# Side-chain replacements in a minibinder against a helix-turn-helix domain-containing protein

The target was a helix-turn-helix domain-containing protein.

Target sequence: MSTSTPASLPRPREAGDATRLLLTVEQAARRLSVGRTTMFKLIKSGDVDSVRIGHARRVPAEALTAYINRLARNAA

Starting binder sequence: SAKKAIQLLDDFLNDVKANREKYAGARSILKEAIKNLKKAIKGGGSIEEAKAIGKKTFKKLKKTGNQAAQVRFIKTFMKVQKVLKAQ

All structures and binding outcomes described here were predicted by computation, and none was measured.

## Binder helix 4 and the target surface around S33, I68 and L71

The first variant replaced I with V at binder position 74, where isoleucine lay against target L71 and A72. Predicted affinity was far lower than for its parent, the starting design. The binder could no longer be placed reliably on the target, suggesting that the extra carbon of isoleucine mattered to the fit.

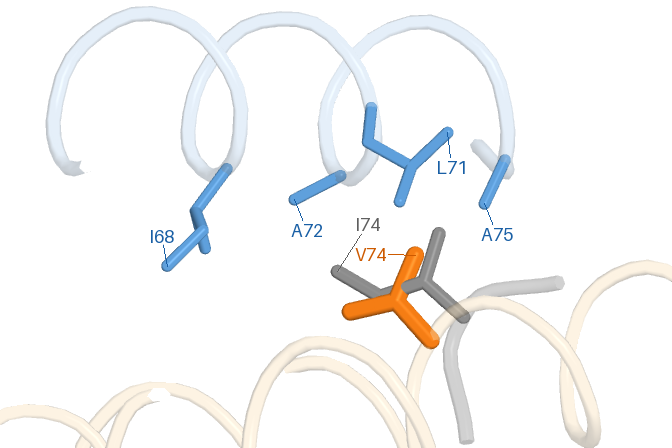
I to V at position 74 near target I68, L71, A72 and A75, with the old side chain in gray, the new one in orange and target residues in blue. Here and below, any dashes link polar atoms that lie close in one sampled model; the discussion ignores those that don't recur across predictions.

A was changed to H at binder position 68, which touched target L32 and S33 and formed a backbone-to-backbone hydrogen bond with target R31. The variant ranked worse. Histidine kept the backbone bond and hydrogen-bonded to S33, while binder Q67 gained a hydrogen bond to target T65. The contact with L32 disappeared, however, so a small side chain may sit better here.

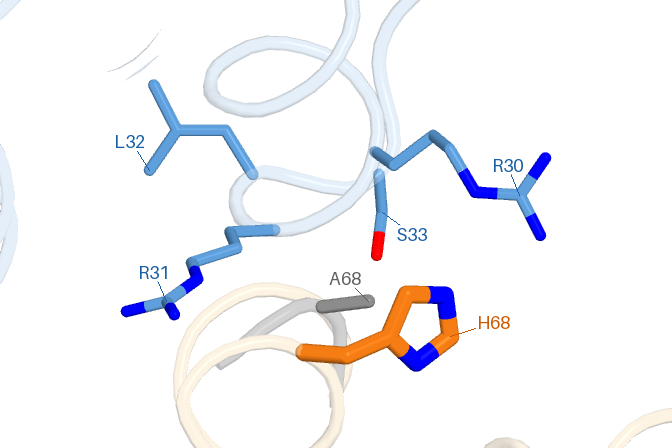
A to H at position 68, beside target R30, R31, L32 and S33.

At binder position 70, where glutamine rested on target I68, Q was replaced with K. The calculation strongly disfavored this change and gave no dependable bound arrangement. A charge beside the nonpolar I68 may have been costly, although no contacts were available to support that reading.

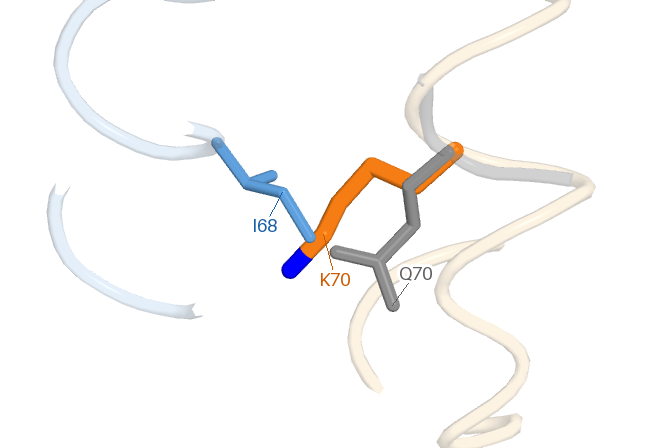
Q to K at position 70 near target I68, with the variant superimposed on the parent's pose.

Binder Q67 also leaned on target I68, and the next variant carried Q to I at this position. It ranked far worse, and its placement on the target was uncertain. Isoleucine branches close to the backbone and may have fitted this helical site poorly.

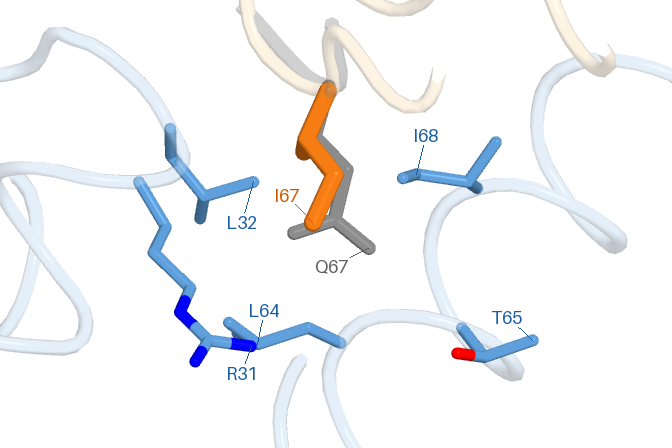
Q to I at position 67, with target R31, L32, L64, T65 and I68.

R was replaced with H at binder position 72, where arginine had no consistent contact with the target. Predicted affinity was higher, and this variant became the parent. Histidine lay against target S33 and hydrogen-bonded to the backbone of L32 and S33. Binder Q67 also gained a hydrogen bond to target T65, and binder V71 reached target L32. The compact ring probably engaged the exposed backbone more readily than a long, flexible arginine.

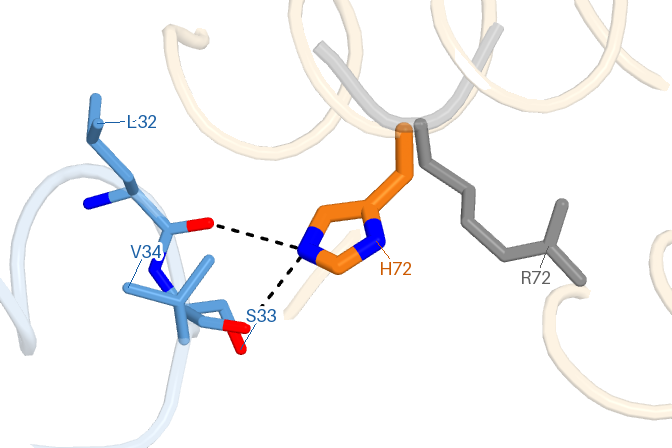
R to H at position 72, beside target L32, S33 and V34.

I to V at binder position 74 was then tested in the H72 parent, where isoleucine still touched target L71 and A72. The replacement was again predicted to be strongly deleterious. This time valine retained those partners and binder K75 gained a contact with target L71, so the contacts alone did not explain the loss.

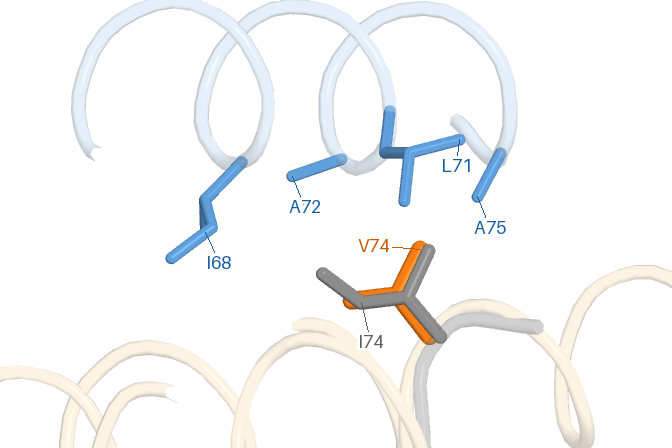
I to V at position 74 in the H72 background, with target I68, L71, A72 and A75.

## Binder helices 2 to 4 and the target's C-terminal region

K was changed to W at binder position 51, a helix 3 site that touched the target's terminal A76. The variant ranked below the parent. Tryptophan covered target A75 as well as A76, but binder Q81 lost its hydrogen bond to the A75 backbone. The bulky ring may have disturbed the end of the target chain.

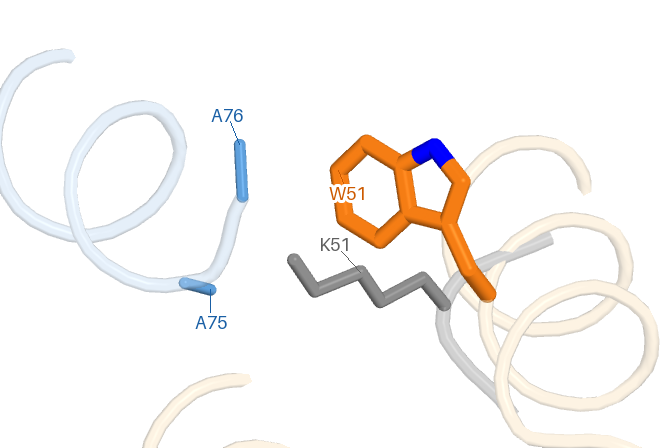
K to W at position 51, near target A75 and A76.

In binder helix 4, V71 contacted target L32 and I68. Replacing V with L at this position was favored by the calculation, and the change was carried forward with H72. Leucine kept L32 and touched target Y67 in place of I68. Its greater reach probably let it span the hydrophobic surface between L32 and Y67.

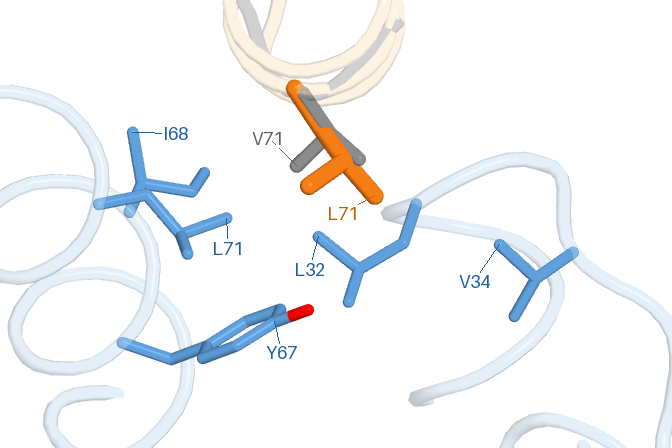
V to L at binder position 71, among target L32, V34, Y67, I68 and L71.

The next replacement was F to P at binder position 77, where the aromatic ring met target A75. Predicted affinity fell. Proline made no lasting contact with the target and, lacking a backbone amide hydrogen, may also have distorted helix 4.

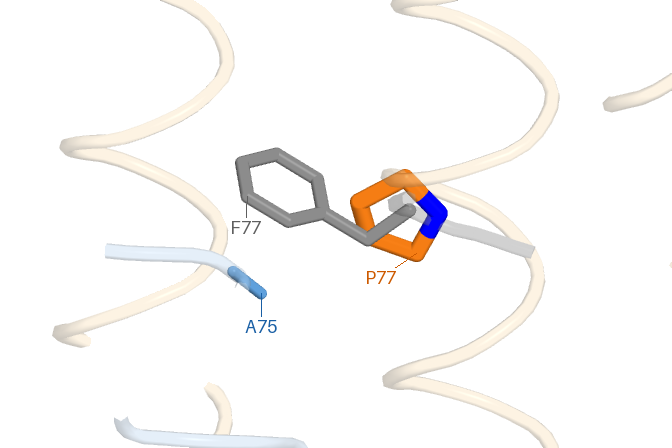
F to P at position 77, beside target A75.

E was changed to Q at position 32 in binder helix 2, where glutamate had no regular partner on the target. The change was predicted to be neutral. Glutamine found no partner either, and the charge at this site appeared to matter little.

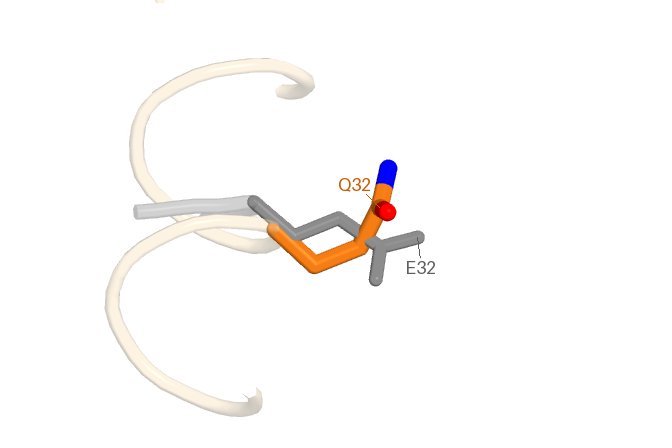
E to Q at binder position 32, with no target residue near enough to be shown.

G was replaced with F at position 54 in binder helix 3, where glycine made no persistent target contact. This variant ranked better and became the parent, retaining binder L71 and H72. The ring lay across target A72, A75 and A76. Binder K51 and K55 gained contacts with target A76, while binder M78 lost its contact with target A75. The small alanines probably left room for a large nonpolar side chain to settle against them.

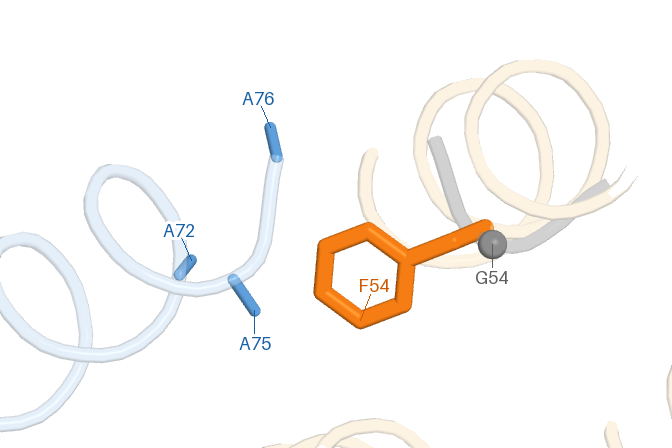
G to F at position 54, with target A72, A75 and A76.

## Binder helices 3 and 4 and the loop preceding helix 2

Q was changed to L at binder position 67, where glutamine now hydrogen-bonded to target T65 and touched I68. The ranking was essentially unchanged, and the parent was kept. Leucine traded the hydrogen bond for nonpolar contact with target L32 and L64 while keeping I68, and binder A68 lost contact with target S33. These effects may have cancelled. The contrast with the earlier isoleucine could reflect either side-chain shape or the different parent.

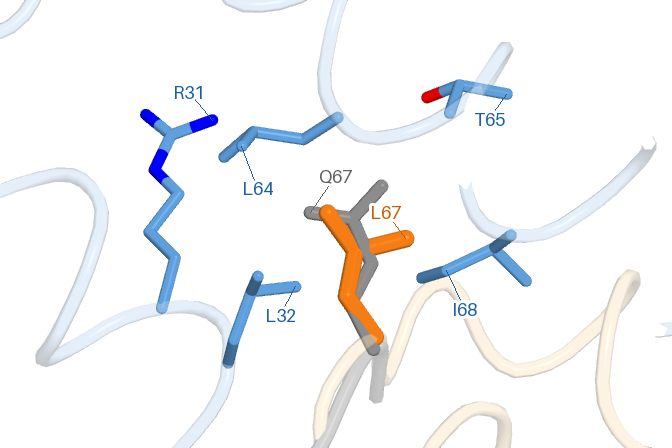
Q to L at position 67, with target R31, L32, L64, T65 and I68.

At binder position 54, the F that covered target A72, A75 and A76 was replaced with L. Predicted affinity stayed about the same, and phenylalanine was retained. Leucine reached A75 and A76 but not A72, and binder A68 again lost contact with target S33. Nonpolar bulk therefore seemed more important here than aromaticity.

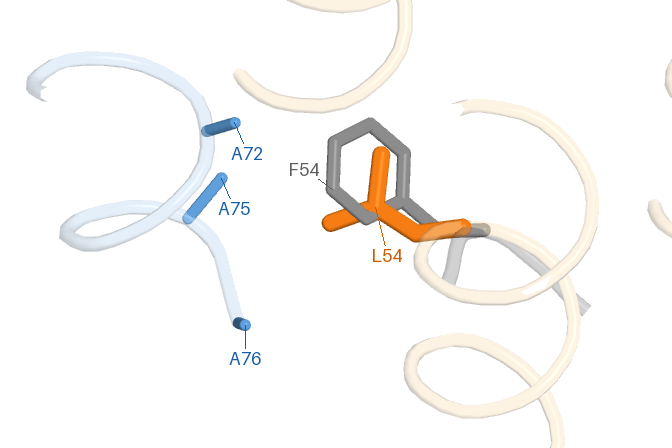
F to L at position 54, near target A72, A75 and A76.

A was replaced with R at binder position 24, a loop site without sustained target contact. The calculation showed no clear preference, so alanine stayed. Arginine did not engage the target either, which probably explained the indifference.

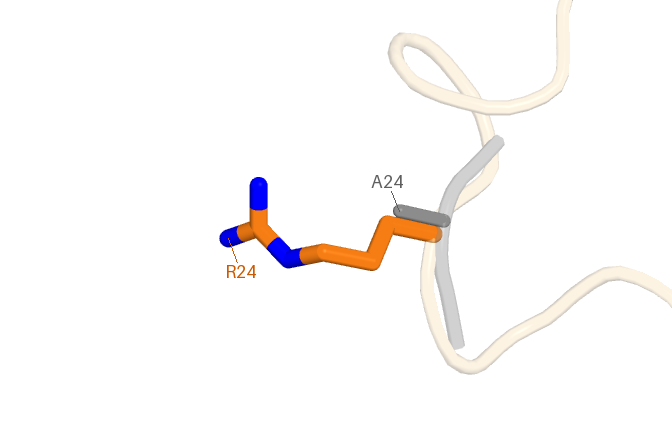
A to R at position 24, with no target residue within drawing distance.

Another variant carried L to W at binder position 71, where leucine bridged target L32 and Y67. It ranked about level with the parent and was not adopted. Tryptophan kept those partners, reached target V34 and hydrogen-bonded to Y67, while binder M78 gained contact with target L71. The cost of accommodating the larger ring may have offset these additions.

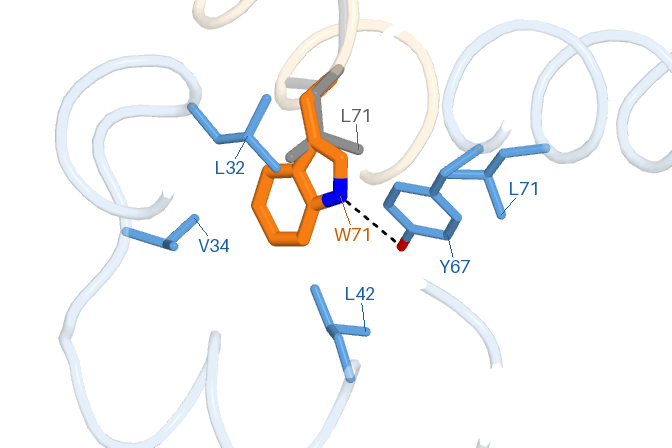
L to W at binder position 71, among target L32, V34, L42, Y67 and L71.

Q was changed to N at binder position 70, which still lay against target I68. The replacement was predicted to be deleterious. Asparagine kept that contact and binder M78 gained contacts with target L71 and A75, leaving no obvious explanation. Taken with the lysine result, this suggested that the site preferred both the length and the neutrality of glutamine.

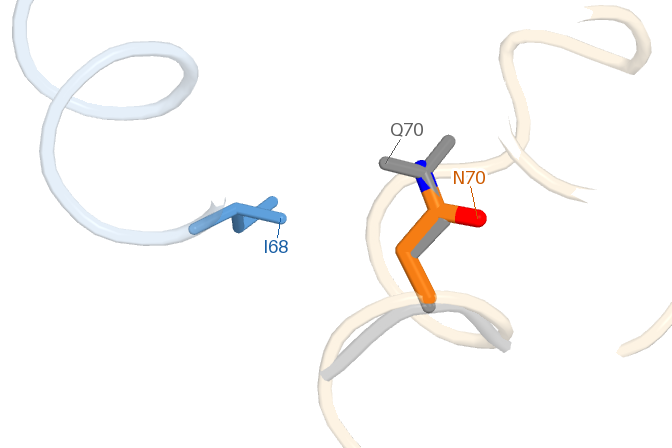
Q to N at position 70, beside target I68.

## The complete interface

The best design combined G to F at position 54, V to L at position 71 and R to H at position 72. It ranked far better than the starting design, and its interface was predicted with confidence.

Final binder sequence: SAKKAIQLLDDFLNDVKANREKYAGARSILKEAIKNLKKAIKGGGSIEEAKAIFKKTFKKLKKTGNQAAQLHFIKTFMKVQKVLKAQ

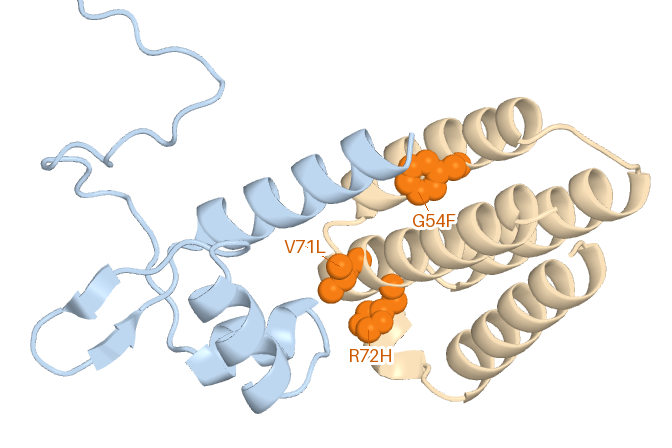
The final complex, with the target in pale blue, the binder in pale orange and side chains that differ from the starting design as orange spheres.

The predictions favored a binder that covered the target's nonpolar surface and hydrogen-bonded to the backbone at its edges. In binder helix 4, this meant isoleucine at position 74 against target L71 and A72, and glutamine at position 70 against target I68. Binder position 71 did best with a side chain long enough to span target L32 and Y67, either leucine or tryptophan. In helix 3, phenylalanine or leucine at position 54 suited the target's terminal alanines. Along target R31 to S33, the preferred binder residues were a small alanine at position 68 and a hydrogen-bonding histidine at position 72. Binder position 67 accepted glutamine or leucine in the final background. Binder K22, K55, F58 and Q81 also contacted the target but were never varied.

The calculation most strongly disfavored valine at binder position 74, lysine at 70 and isoleucine at 67, the latter two tested only in the starting design. It also disfavored asparagine at 70, histidine at 68, tryptophan at 51 and proline at 77. Charge changes away from the interface made little difference, and added contacts did not by themselves ensure higher predicted affinity.